# Fitting a minibinder to a PadR regulator

The target, a PadR family transcriptional regulator from Eubacteriales, offers a site where greasy and charged side chains lie close together. Its strands display Val61, Leu63 and Leu69 among the acids Asp58, Asp68 and Glu71, while its helices contribute Asp21, Lys40, Ile44, Met45, His48 and Arg51. The chemical problem is to cover the nonpolar surface without leaving charged groups cut off from both water and a partner.

Target sequence: MKLPMRFRILTLIAKKDTLSDVDIFEALKSEYGTEGQYRKSEIIMHLHSLRAAGLLEDCAVSLNEKGDLQESFKLTDFGRSRLNLLPRDWRDKIGVSGGRLTA

Starting minibinder, 92 residues: QPIYDIFIYNKKTKEIKKVMMKLPELGIRKEGDKLFDKNGNEIDVKKILKKLKVPAKKVKIKGVKKQDKGTLKVKMIVDGKEYTLFFRQINQ

Computed backbone of the complex, before any changes:
């Protein structure tokens, strides 16, 4: 099952400790690269929306070798607990046990 | 009403500071040492720098470019020191 992009972002970060906005953009290319919403501006807004909802926290800001800004994010404890809302195939794929059924 | 995260990078110290501000929609362009928003109004760079704890007497704007569609990058000299200012719209 293909996730909405913002949920796929959560799964990407769940499998790693932290990911930058650039890492997430590149990681989504194969699955979402032909979609009109596959843009850095949309991914940045998703990351900040997820942070505002308490699911992510920002952990680092740096510049890469090109002098471009990168922000890194990690899951909060609340965000990790909310992974149980994922479809079962995704919960199994990322190792979330004891999931709750969604209403 | 657009909301931006604004970052400033000090090239010498590598320090980055951040502030959040409401600004008119940016399509920032440079004319001389002045920046303008998409509506042609001048952006008060000294006010932005003050909020970032970088008070300034003299600002030279060296260049403006998009890093990507979501991030504008402004190279500048503030009182003889090299800085880069980044604007990221975080809503809408």
């Amino acid at each position: 099952m293909k996730l909405p992009m913002r949920f796929r972002i959560l799964t990407l970060i769940a499998k790693k400790d932290t990911l930058s906005d650039v890492d997430i953009f590149e990681a989504l290319k194969s699955e979402y690269g032909t979609e009109g919403q596959y843009r850095k501006s949309e991914i940045i807004m998703h990351l900040h929306s997820l942070r505002a909802a308490g699911l992510l926290e920002d952990c680092a800001v740096s510049l890469n070798e090109k002098g471009d800004l990168q922000e890194s994010f990690k899951l909060t404890d609340f965000g990790r607990s909310r992974l149980n809302l994922l479809p079962r195939d995704w919960r199994d794929k990322i190792g979330v046990s004891g999931g709750r059924l969604t209403a | 009403q657009p909301i931006y995260d604004i970052f400033i990078y000090n090239k010498k110290t590598k320090e980055i500071k951040k502030v959040m501000m409401k600004l008119p929609e940016l399509g920032i362009r440079k004319e001389g040492d002045k920046l303008f928003d998409k509506n042609g109004n001048e952006i008060d760079v000294k006010k932005i720098l003050k909020k970032l704890k970088v008070p300034a007497k003299k600002v030279k704007i060296k260049g403006v470019k998009k890093q990507d569609k979501g991030t504008l990058k402004v190279k500048m000299i503030v009182d003889g020191k090299e800085y880069t200012l980044f604007f990221r719209q975080i809503n809408q």

Nothing here has been tested at the bench; structures and effects on binding are all computed. Each step makes one substitution in the parent sequence, meaning the best design so far, and is judged against it.

## The binder's seventh and fifth strands

The first step, N91S, is predicted to bind better. Asn91, on the binder's seventh strand, only grazes target Met45, and the smaller serine does the same, so the contacts do not explain the gain. Ser91 enters the parent sequence.

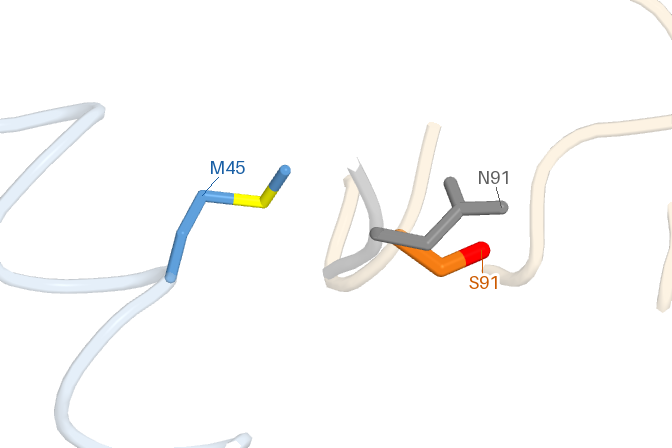
N91S beside target Met45, with the old side chain in gray, the new one in orange and the target in blue. Dashes in these pictures mark polar contacts in a single prediction; only those that persist from model to model count as bonds in the text.

Q67K leaves predicted binding about where it was, and the parent sequence stays as it is. Gln67, on the binder's fifth strand, rests against target Asp68 and Leu69 and hydrogen-bonds to the Leu69 backbone. Lysine exchanges these contacts for a salt bridge with target Asp68, apparently an even trade.

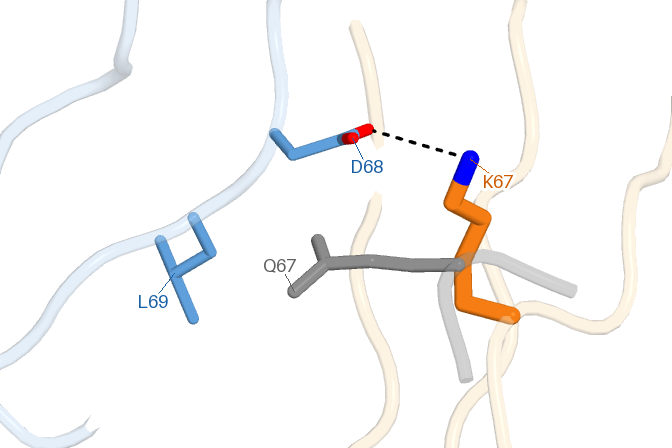
Q67K with target Asp68 and Leu69.

At the same position, Q67T is inferior by the score. Threonine gives up glutamine's packing and hydrogen bond and hardly reaches target Asp68. Elsewhere, binder Lys69 picks up contacts with target Asp21, Lys40 and the Leu69 backbone, while binder Lys18 loses a salt bridge to target Glu71. A short, branched side chain may lack the reach that lets lysine compensate at position 67. Gln67 stays.

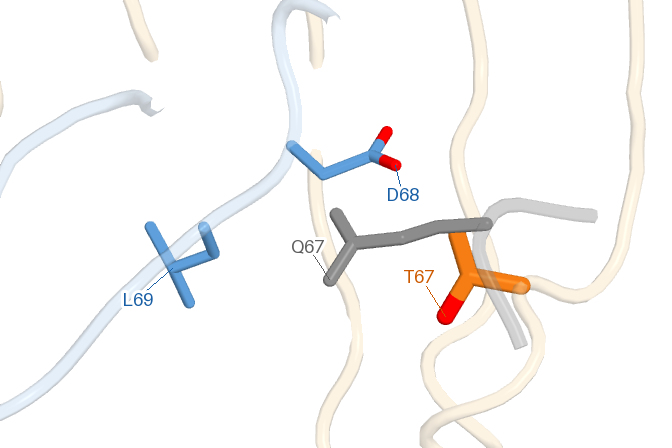
Q67T with target Asp68 and Leu69.

With R88Y, the design is expected to be a far weaker binder. From the seventh strand, binder Arg88 forms salt bridges with target Asp21 and Glu71, lies against Ile44 and hydrogen-bonds to the Leu69 backbone. Tyrosine packs against target Ile44, His48 and Leu69 but makes none of those polar links. A neutral ring is probably a poor substitute for a positive guanidinium group between acids, even with some new contacts forming elsewhere.

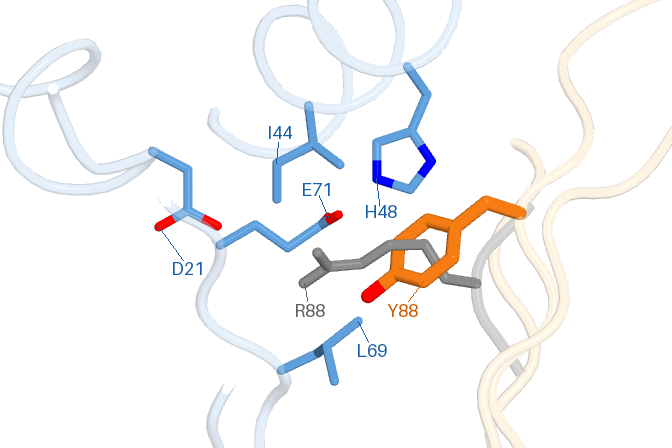
R88Y among target Asp21, Ile44, His48, Leu69 and Glu71.

R88V is predicted to bind worse. Valine contacts only target His48, so arginine's salt bridges and backbone hydrogen bond are again missing, and this shared loss is the likely cause of both declines. The penalty is milder than with tyrosine, perhaps because a small side chain leaves more room for water around the target's acids. The parent sequence keeps Arg88.

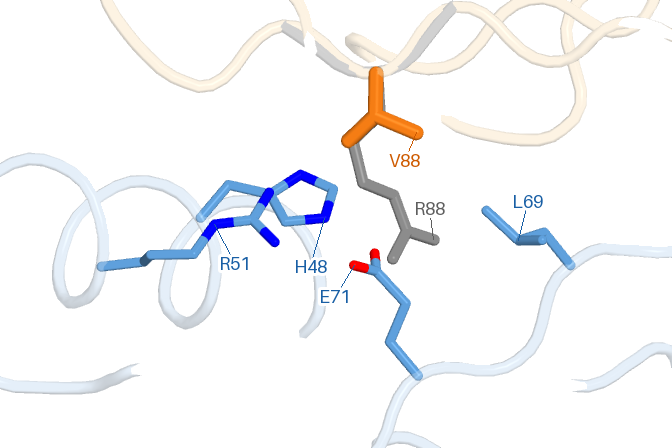
R88V, with the old binder overlaid on the new pose, near target His48, Arg51, Leu69 and Glu71.

## The binder's amino terminus and first strand

Q1N makes no appreciable difference to the score and is not kept. Neither glutamine nor the shorter asparagine has a lasting contact with the target from this terminal loop, so there is little for the substitution to disturb.

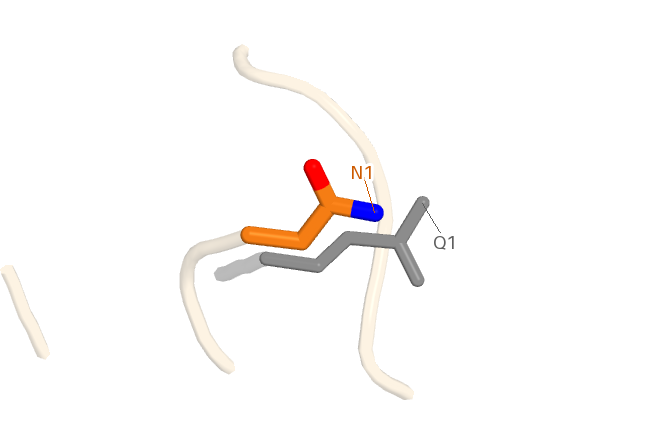
Q1N, with no target residue near enough to be drawn.

Y9I is predicted to bind about as well as the parent sequence, which retains Tyr9. Both side chains reach from the binder's first strand to lean on target Leu63, although a few contacts shift elsewhere. An aliphatic group seems to cover this leucine as adequately as an aromatic ring.

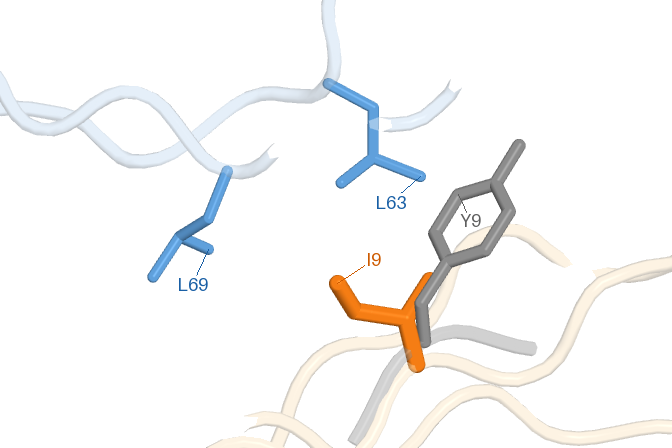
Y9I with target Leu63 and Leu69.

## The loop facing target Lys40

K69D is predicted to boost binding. In this binder loop, Lys69 sits near target Arg39, positive against positive. Aspartate removes that pairing and settles against target Lys40 and Ile44. It also comes close to target Asp21, another like charge, and binder Lys73 loses its hydrogen bond to the target Gly67 backbone. Relief of the original repulsion and the new packing plausibly outweigh these costs. Asp69 joins Ser91 in the parent sequence.

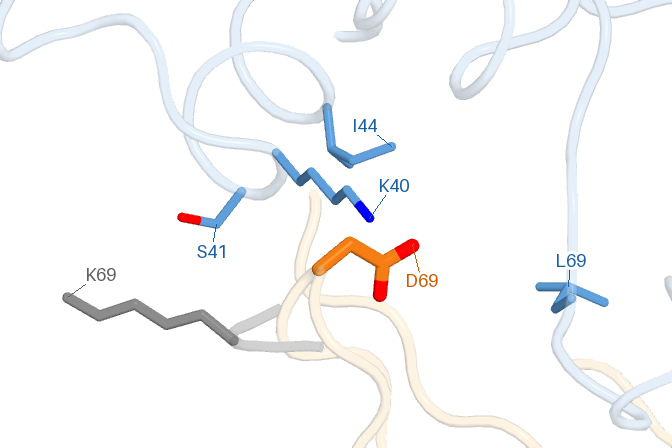
K69D, with the old binder overlaid on the new pose, near target Lys40, Ser41, Ile44 and Leu69.

## The binder's strands and their margins

F86V is expected to give a weaker binder and is dropped. Phe86, on the binder's seventh strand, spans target Leu63 and Leu69, whereas valine reaches only Leu69. Binder Arg88 gains packing on that same leucine and binder Lys73 regains its backbone hydrogen bond, but these apparently cannot make up for covering less of the hydrophobic patch.

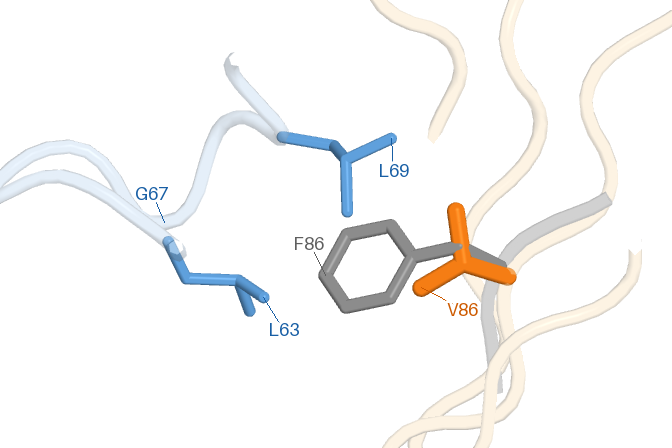
F86V with target Leu63, Gly67 and Leu69.

By the score, K30A is level with the parent sequence, so Lys30 remains. This position on the binder's third strand makes no persistent contact with the target as either lysine or alanine, which fits the indifference to losing its charge.

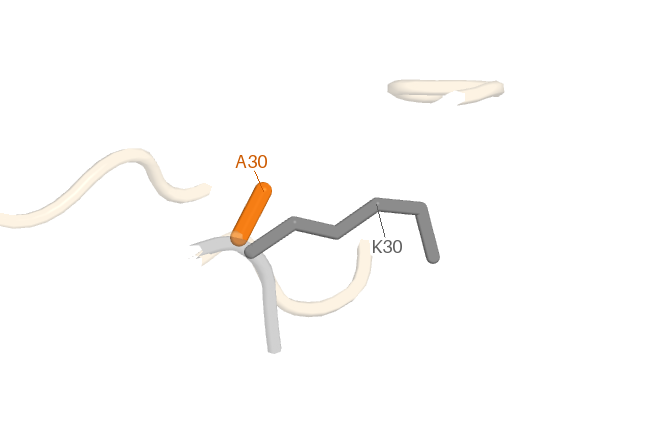
K30A, with no target residue within drawing range.

D5P has essentially no predicted effect on binding. Binder Asp5, on the first strand, lies near the like charge of target Glu71. Proline removes that repulsion and touches target His48, while binder Asp68 loses its salt bridge to target Lys40. Gains and losses may cancel, and proline also lacks the backbone NH that strands commonly use for pairing. The substitution is not carried forward.

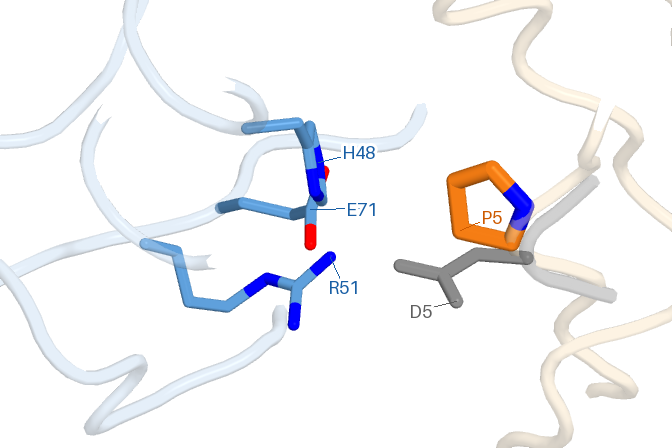
D5P with target His48, Arg51 and Glu71.

F86Y is expected to bind about equally well. Tyrosine preserves phenylalanine's contacts with target Leu63 and Leu69, and it both touches target Gly67 and hydrogen-bonds to its backbone. An added hydrogen bond need not be a net gain, since the hydroxyl must give up water to form it. The binder keeps Phe86.

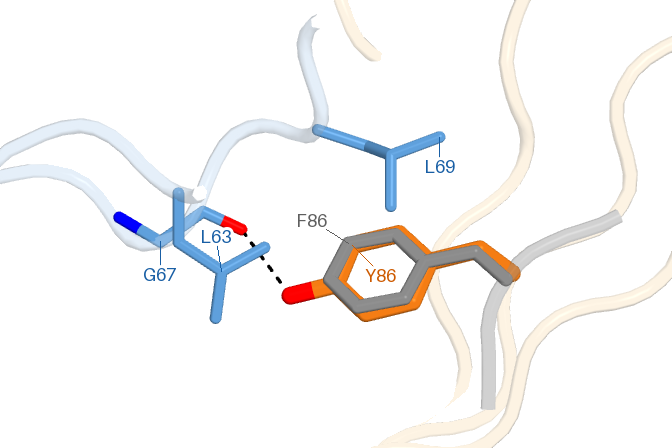
F86Y with target Leu63, Gly67 and Leu69.

Y9R is neither superior nor inferior by the score, and Tyr9 stays. Arginine lies against target Leu63 just as tyrosine does, presumably using the hydrocarbon part of its side chain. With aromatic, aliphatic and charged residues all comparable, binder position 9 seems to ask for little beyond some surface to lay on the leucine.

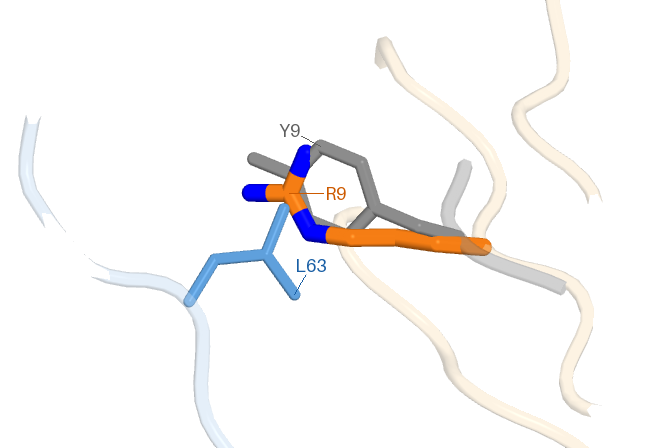
Y9R beside target Leu63.

Predicted binding holds steady with Q92N. Gln92, at the binder's carboxyl terminus, rests on target Met45, and the shorter asparagine merely brushes it. Chain ends are often mobile, which may be why this contact counts for so little. The parent sequence is unchanged.

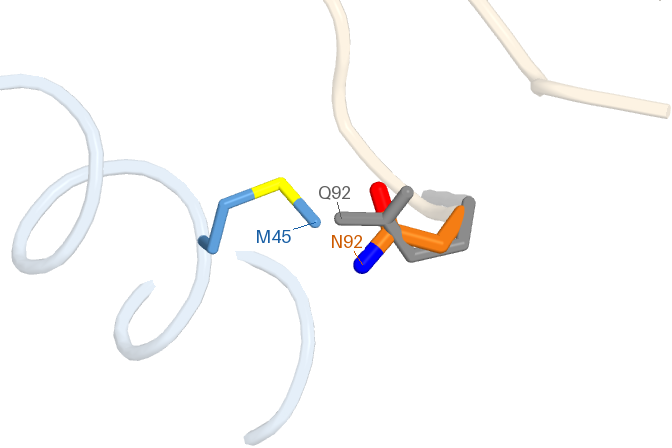
Q92N beside target Met45.

F86W is predicted to diminish binding. Like phenylalanine, tryptophan covers target Leu63 and Leu69, so its own contacts do not explain the decline. Nearby, binder Gln67 stops packing against target Leu69, although binder Lys73 gains a hydrogen bond to the target Gly67 backbone. The larger ring may crowd its neighbors. Taken with valine and tyrosine, this suggests a preference for a single six-membered ring, and Phe86 is retained.

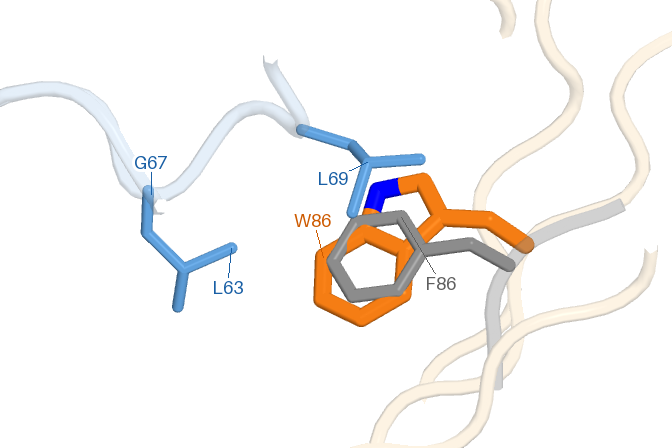
F86W with target Leu63, Gly67 and Leu69.

## Around target Asp68 and Glu71

The K73Y variant is predicted to bind worse. Lys73, on the binder's sixth strand, forms a salt bridge with target Asp68. Tyrosine only skims target Lys66, Gly67 and Asp68, so the likely cost is a charge pair given up with no substantial packing in return. Lys73 stays in the parent sequence.

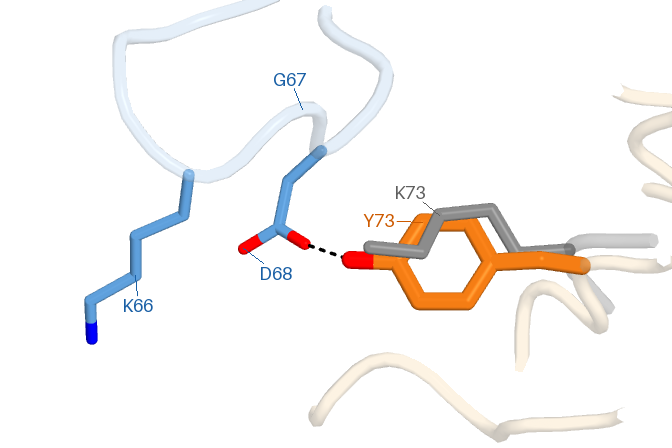
K73Y with target Lys66, Gly67 and Asp68.

D5N is superior by the score. Asparagine has nearly the shape of aspartate, but its neutral amide can donate a hydrogen bond, and the like-charge approach to target Glu71 becomes just such a bond. Binder Arg88 also gains packing on target Leu69, while binder Lys18 loses both an unfavorable approach to target Arg51 and a salt bridge to Glu71. Proline removes the same charge without benefit, so the hydrogen bond, or a better fit to the strand, probably matters too. Asn5 is carried forward.

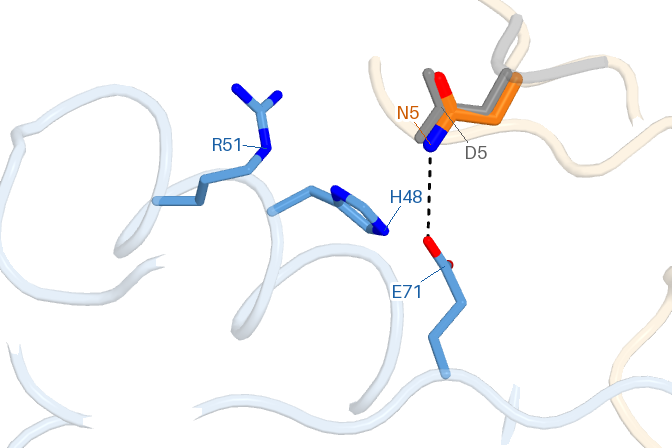
D5N with target His48, Arg51 and Glu71.

Q67M is expected to be neither a stronger nor a weaker binder, and Gln67 remains. Methionine makes only glancing contact with target Asp68 and loses glutamine's packing and hydrogen bond at Leu69. In possible compensation, binder Ile16 gains contact with target Ser62 and Leu63, and binder Lys73 bonds to the target Gly67 backbone. Glutamine's hydrogen bond thus looks replaceable; what the tolerated residues share, and threonine lacks, is a long, flexible side chain.

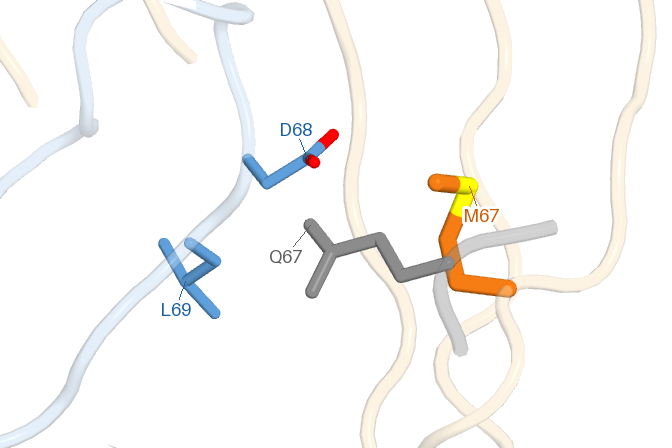
Q67M with target Asp68 and Leu69.

## The helical surface at target His48

I90R is predicted to bind far worse. Ile90, on the binder's seventh strand, sits against target His48. Arginine keeps that contact but brings its positive charge close to target Arg51. Binder Asn5 also loses its hydrogen bond to target Glu71, and the packing of binder Arg88 shifts from target Leu69 to Glu71. Repulsion that unsettles the neighboring contacts is a reasonable reading, and Ile90 is kept.

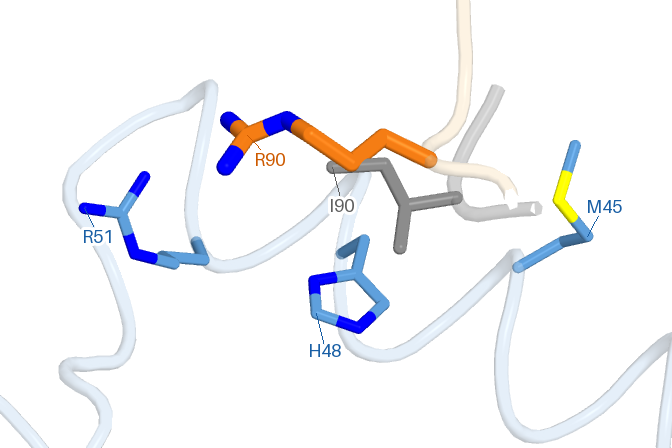
I90R with target Met45, His48 and Arg51.

## The whole interface

The best design is D5N+K69D+N91S. It is predicted to bind far better than the starting design, and its interface is modelled with confidence.

Final sequence: QPIYNIFIYNKKTKEIKKVMMKLPELGIRKEGDKLFDKNGNEIDVKKILKKLKVPAKKVKIKGVKKQDDGTLKVKMIVDGKEYTLFFRQISQ

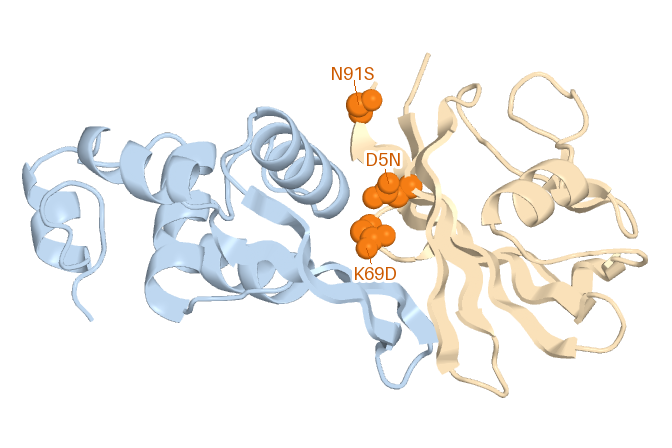
The final complex, with the target in pale blue, the binder in pale orange and the side chains changed by D5N+K69D+N91S as orange spheres.

The predictions favor a binder that gives the target's acids suitable partners. Arginine at binder position 88 bridges target Asp21 and Glu71, lysine at 73 pairs with target Asp68, and a neutral amide at 5 hydrogen-bonds to target Glu71. Near target Arg39 and Lys40 the charge preference reverses, with aspartate favored over lysine at binder position 69.

For packing, they favor phenylalanine or tyrosine at binder position 86, across target Leu63 and Leu69, and isoleucine over arginine at 90, against target His48. A long, flexible side chain suits binder position 67, and serine is preferred to asparagine at 91 for reasons that remain unclear. Binder Phe7 and Ile16 cover target Val61, and binder Lys18 pairs with target Asp58, but no substitution tests their importance. Binder positions 1, 9, 30 and 92 tolerate the alternatives tried.

The changes to avoid, according to the predictions, are removing the positive charge at binder position 88 or 73, going much smaller or larger at 86, putting a short, branched residue at 67, and placing a positive charge at 90 beside target Arg51.